A two-helix minibinder for GrpE

A lone phenylalanine supplies the only aromatic ring in this binding site on GrpE, a nucleotide exchange factor from Gammaproteobacteria. Around it lies a helical surface of leucines, methionines and alanines, bordered by polar and charged side chains. Nothing here is measured in the laboratory: structures and binding effects alike are computed.

The target sequence: MSKDAQQEPQESVDGEENVENILTDEDIADLKEQLSDAQSKVAEYWDQIIRANAEMENIKRRATRDVESARKYSVESFANDILPALDSLEQGAQAITEDTAASAMKEGMELTISMLIKALEKQGMVQIDPKGEKFDPEYHEAMTMIASEEIPGDHVIDVFQKGYQLNGRVIRPARVVVSNGNQEMPSIDTKA

The 64-residue starting binder: NAIKKYFKALVEILEKLEKFKANLDDDDDDDDDEEDKEILEELIDNFKDSIKIVLKLLKKEKKS

Co-folded model of the target and the binder:
């Protein structure tokens, strides 16, 4: 009957006329326990959600990284596998000497090679064919140096084997002949 | 001779292109590769056509 939980404040004026509606001290303790249990469950579920989201983000990040690595490796492996065959295509086309019957065939061969190179360019491969350009040791490998009156020093006279880069990385440098210009100072004055 | 080397290189590259295409088909939910697949298919078709032309030329050489 006198289960008035509001008697602690001095203005506690709860009506005890409805005994069935009055919460006992035991009823209040049970409700507090239920509330505490519910709050614990919410915190537990929230923690599970946070951990699940973090794990999902880690899985997504790793999956993205694995796919990128596999794709880059696959393209690089394919590129390295076809370079000797591409060299053979170009050598075959270059070996066709001009007469009337061979000219149309050579043109078709060169078109086929061009289509392959353009397709590879869309994959990020760039051909390095630096004839007449300044020698660049980052992209070119000098096989020999020759004196030339027509080609300036440190410029490429000829390309023995074209190079290739993939996504900005050189996978094979161009093998070239480099001019050392008209280099006569050591031959003329050093003997004196 | 140079034409035979060219023919063998065409066949070798075609085989590698078809293998590469087969690997792309294993990733069916990758719509970002749709343009790459079309380019690859066109390239494969061109190589098949080139092989037919060169094969005819090689057969004519053996007749003489």

Residues numbered 67 and above are the target's; lower numbers, and all substitutions, are the binder's. Each trial modifies the best design so far, called the reference, and is compared with it.

The first trial makes F20->M, D36->S and F47->M. F20 lies against target V75 and F78, D36 forms a salt bridge with R71 and a hydrogen bond with Q123, and F47 contacts L89, T112 and L116. The variant is predicted to bind worse, and its placement is uncertain. Flexible methionines may fill the space of the rings less well.

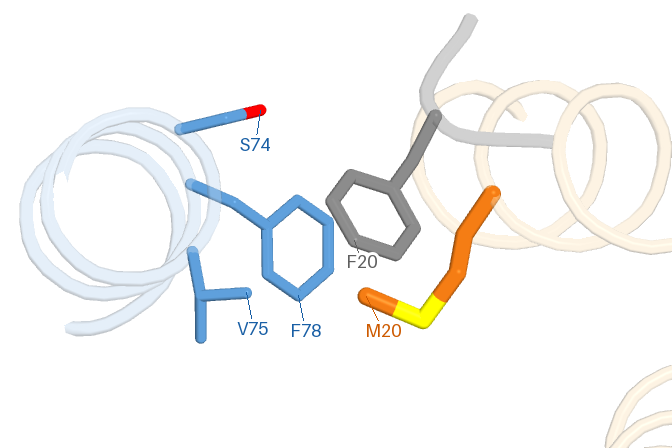
F20->M beside target S74, V75 and F78, with the old side chain gray, the new one orange and the target's residues blue. The close-ups each come from a single predicted structure, whose polar contacts are dashed; the description keeps to bonds found in a majority of the models.

Next come A9->V, E12->D and K16->E. A9 faces A85, S88 and L89, E12 touches A85, and K16 lies along F78, D81 and I82. This design comes out behind in the prediction, with no reliable binding mode. Valine may crowd position 9, and glutamate may repel D81.

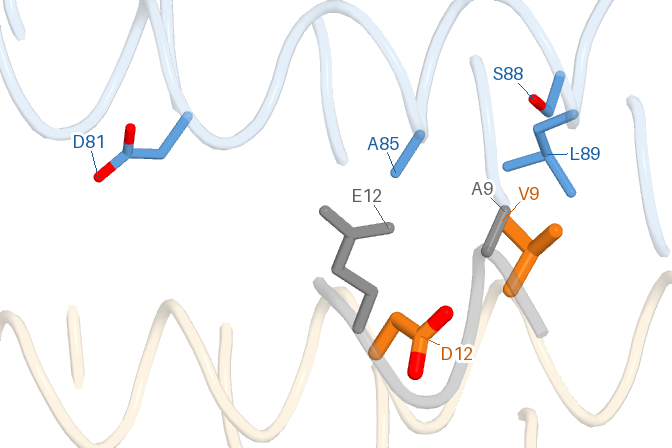
A9->V and E12->D near target D81, A85, S88 and L89.

Y6->F alone removes the hydroxyl from a ring that contacts L89 and M109 and hydrogen-bonds to the M109 backbone. The result is a poorer predicted binder that cannot be placed with confidence. That bond may help anchor the starting design.

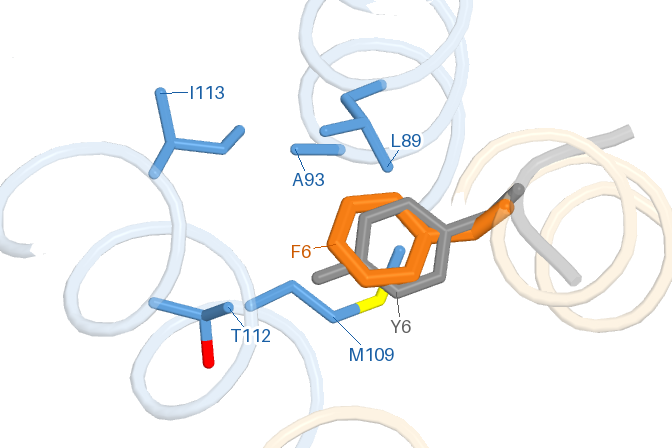
Y6->F among target L89, M109, T112 and I113.

Y6->N takes the same ring away, alongside I13->S and L43->V. I13 meets A85, L89 and L116, while L43 meets M115 and L116. A weaker binder is expected, its position unresolved. All three side chains shrink, probably leaving hydrophobic surface uncovered.

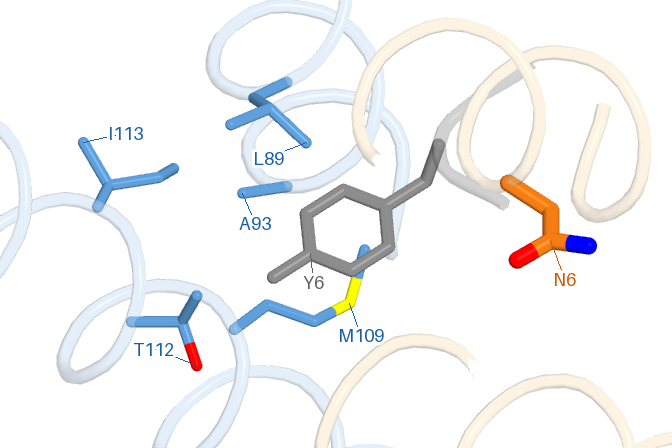
Y6->N, overlaid on the reference pose, near target L89 and M109.

A9->Y, L17->F and E35->T alter the alanine facing L89, a leucine touching F78 and a glutamate grazing K122. The prediction puts this variant behind, without a dependable arrangement. Tyrosine may be too large for the alanine's place.

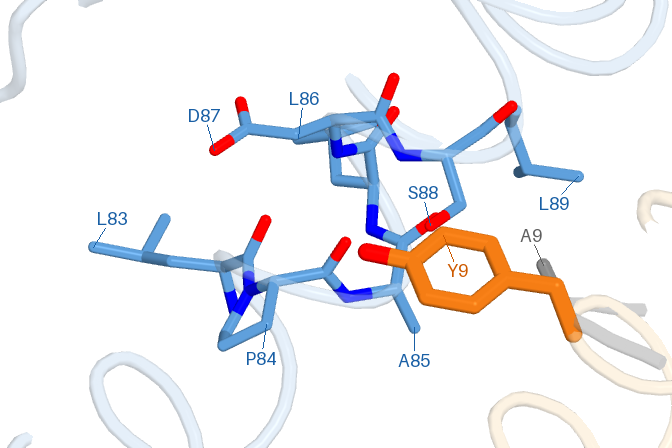
A9->Y, overlaid on the reference pose, beside target A85, S88 and L89.

Y6->F returns with D33->T and S50->Q. Y6 hydrogen-bonds to the M109 backbone, D33 pairs with R71, and S50 hydrogen-bonds to T112. The combination is predicted to bind better and becomes the reference. F6 keeps its contacts with L89 and M109, T33 only brushes R71, and Q50 rests against G108 and T112. Since Y6->F alone falls behind, the gain presumably depends on one or both companions, perhaps through glutamine's longer reach.

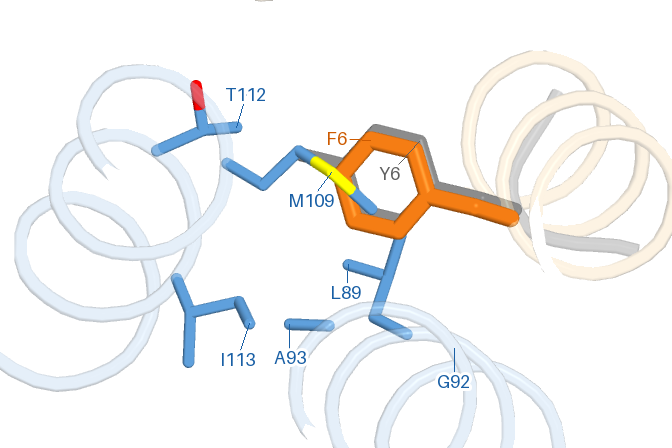
Y6->F near target L89, G92, M109 and I113.

The following trial combines E42->I, N46->Q and F47->H. E42 skims M115, N46 touches M115 and hydrogen-bonds to T112, and F47 sits between L89, T112 and L116. Predicted binding is far worse, and no clear complex emerges. Polar histidine probably suits those leucines poorly, and the longer amide may miss T112.

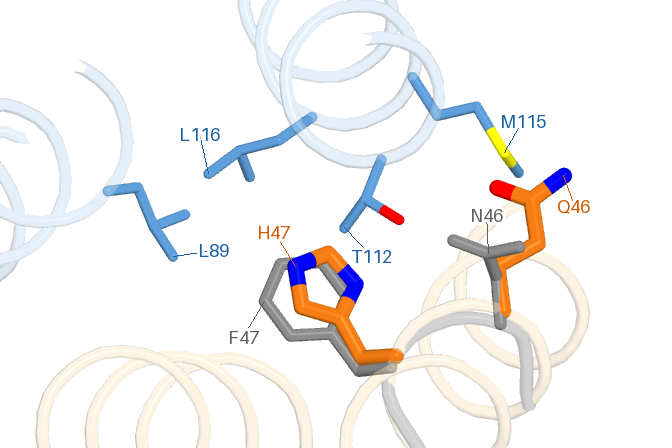
F47->H and N46->Q, overlaid on the reference pose, near target L89, T112, M115 and L116.

A9->S, I13->W and I39->D replace residues touching, respectively, S88 and L89; A85, L89 and L116; and K122. The design comes out far behind in the prediction, with its orientation in doubt. Tryptophan may overfill the isoleucine's space, and the other substitutions add polarity to the contact face.

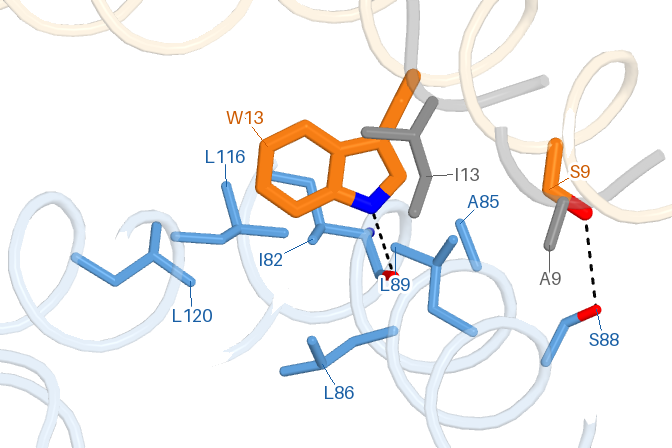
I13->W and A9->S near target A85, S88, L89 and L116.

In A2->P, F20->L and L57->Q, the outgoing alanine touches G92 and A95, the phenylalanine V75 and F78, and the leucine M105. This variant is expected to be a much stronger binder, and all three substitutions are carried forward. P2 and Q57 keep the old partners, while L20 contacts S74 and F78. Elsewhere, F6 reaches I113 and A9 regains A85. The first helix may be seated more closely, though no single substitution can be credited.

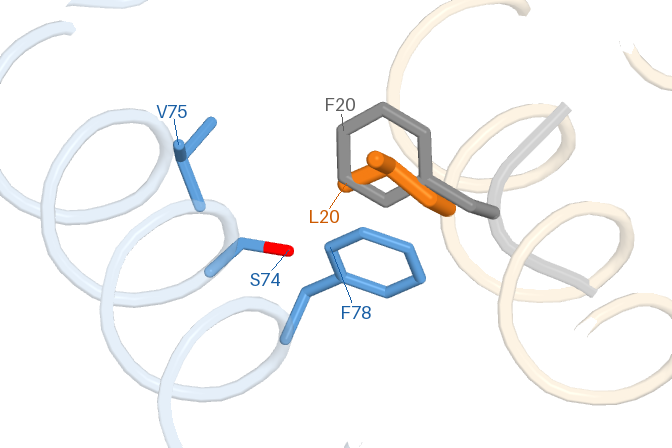
F20->L beside target S74, V75 and F78.

L20->I, F47->H and V54->A change the leucine beside S74 and F78, the ring against L89 and L116, and a valine at the fringe of M105. The outcome is a much poorer predicted binder of uncertain placement. Histidine at 47 is again a plausible cause, but again is not tested alone.

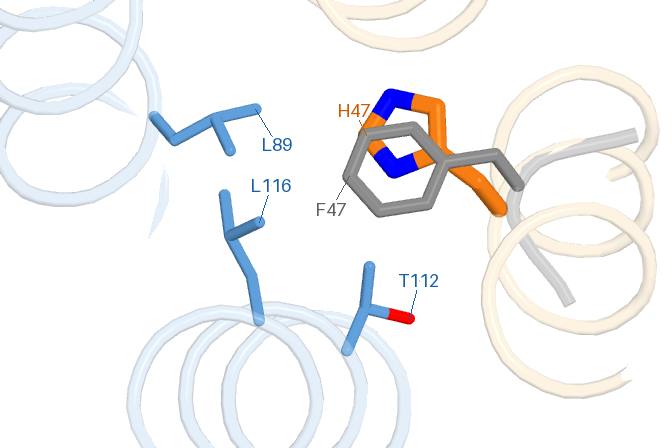
F47->H, overlaid on the reference pose, near target L89, T112 and L116.

I3->F, A9->F and N46->Q follow. I3 contacts I96 and M105, A9 faces A85, S88 and L89, and N46 hydrogen-bonds to T112. The variant is predicted to bind far worse and has no well-defined pose. A ring at position 9 could push the helices of binder and target apart.

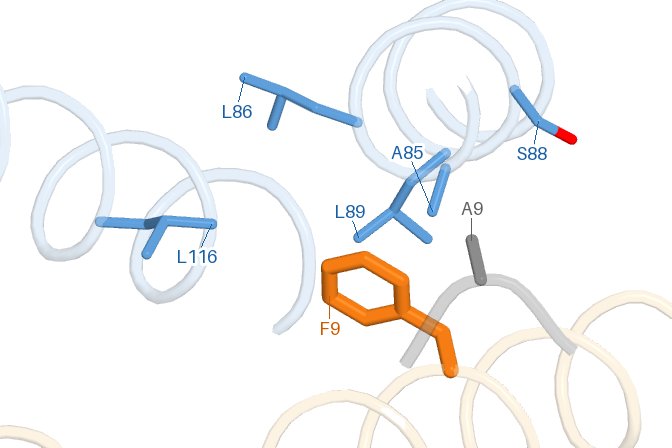
A9->F beside target A85, S88 and L89.

D36->L by itself replaces an aspartate that now forms salt bridges with R71 and K122 and a hydrogen bond with Q123. It comes out ahead in the prediction and is kept. L36 lies against R71 and Q123, and binder D30 gains a salt bridge with R71. Leucine probably covers the nonpolar stems of these long side chains, which the earlier serine could hardly do, while the arginine's charge finds another partner.

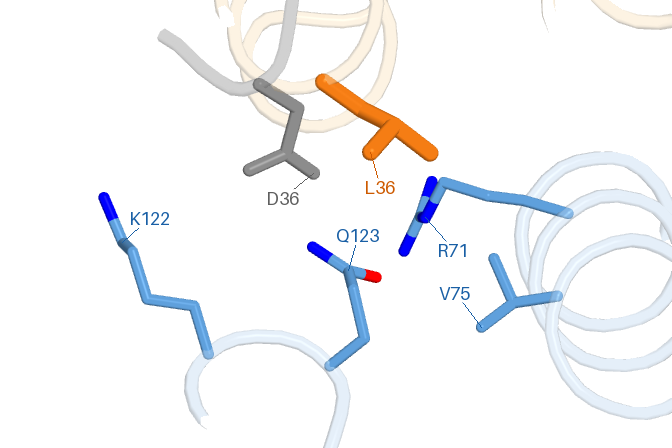
D36->L among target R71, V75, K122 and Q123.

L10->F, E35->R and Q57->E involve a leucine touching L89, a glutamate without a steady partner, and a glutamine touching M105. A much weaker binder is expected. F10 reaches M109 and T112 as well as L89, E57 stays on M105, and R35 finds no lasting contact. However, P2 loses G92 and A95, and binder K5 loses a hydrogen bond to Q91. The larger ring may lift the start of the first helix.

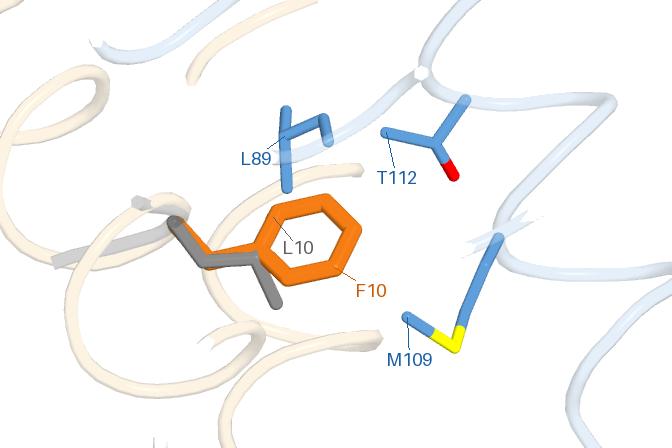
L10->F near target L89, M109 and T112.

L10->V, L17->R and E35->A alter the leucines on L89 and F78 and the same unpartnered glutamate. This design falls far behind in the prediction, and its binding mode is unclear. Valine may fall short of L89, and arginine brings charge to a hydrophobic contact.

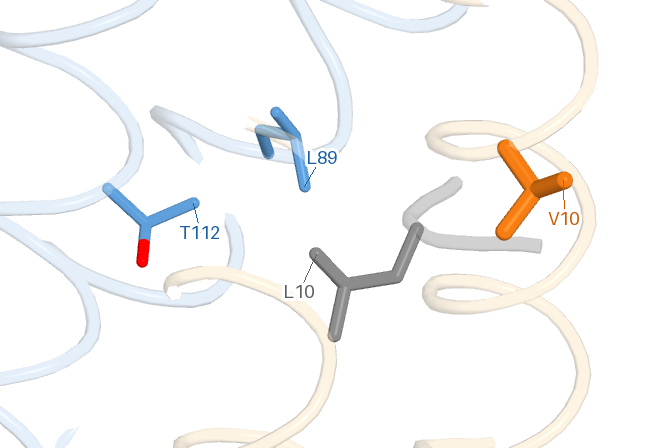
L10->V, overlaid on the reference pose, near target L89 and T112.

P2->Y, K16->Y and T33->D come together. P2 touches G92 and A95, K16 spans F78, D81 and I82, and T33 now hydrogen-bonds to R71. Binding is predicted to be far worse. Y2 retains only A95, Y16 keeps the lysine's partners, and D33 scarcely meets R71. The lost contacts may matter, as may the missing positive charge near D81.

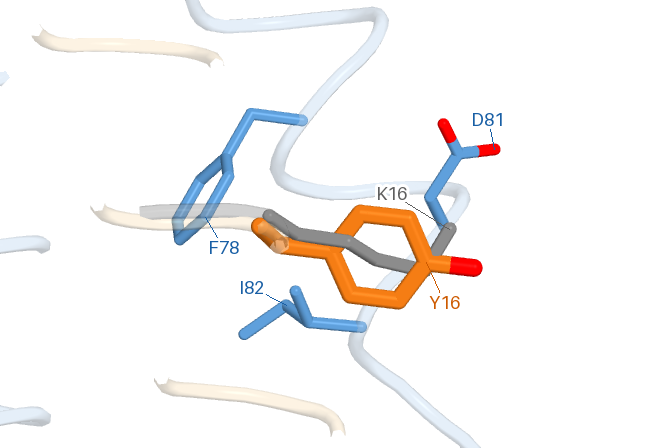
K16->Y beside target F78, D81 and I82.

K5->F replaces a lysine that lies against S88 and hydrogen-bonds to Q91. Predicted binding is about the same, so the reference stands. F5 merely grazes S88, suggesting that the lysine's hydrogen bond contributes little.

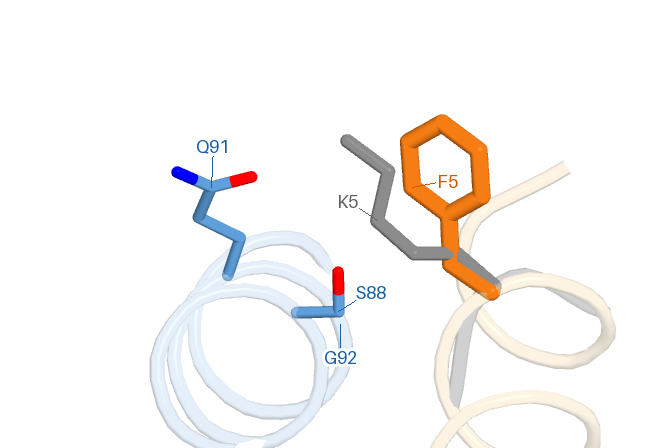
K5->F near target S88, Q91 and G92.

The best design overall carries A2->P, Y6->F, F20->L, D33->T, D36->L, S50->Q and L57->Q. It is predicted to bind far better than the starting design, with a confidently modelled interface.

Its sequence: NPIKKFFKALVEILEKLEKLKANLDDDDDDDDTEELKEILEELIDNFKDQIKIVLKQLKKEKKS

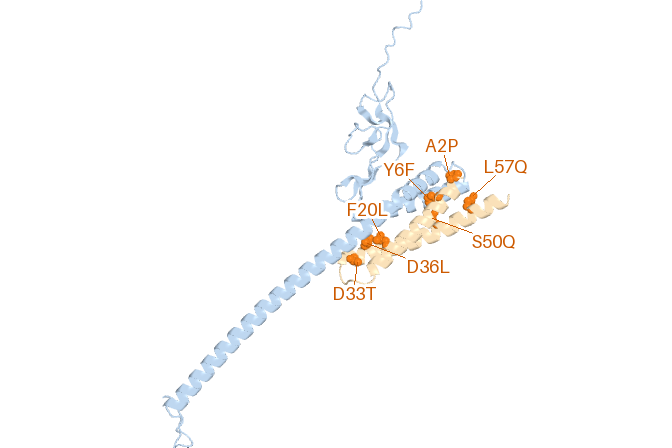
The final complex, with the target pale blue, the binder pale orange and the side chains that differ from the start as orange spheres.

The predictions favor a closely fitted hydrophobic face around target L89 and L116, built from binder F6, L10, I13, L43 and F47, with a small alanine at 9. They favor L17, L20 and K16 around F78, and P2 and I3 toward A95 and I96. Along the second helix, the amides N46 and Q50 suit T112, and Q57 suits M105. Near R71, they favor leucine at 36, with D30, D32 and T33 supplying polar partners. Variants with rings at 9, 10 or 13, shortened core side chains, histidine at 47 or arginine at 17 all fare worse in the predictions, so these are best avoided, although each is tested only alongside other substitutions.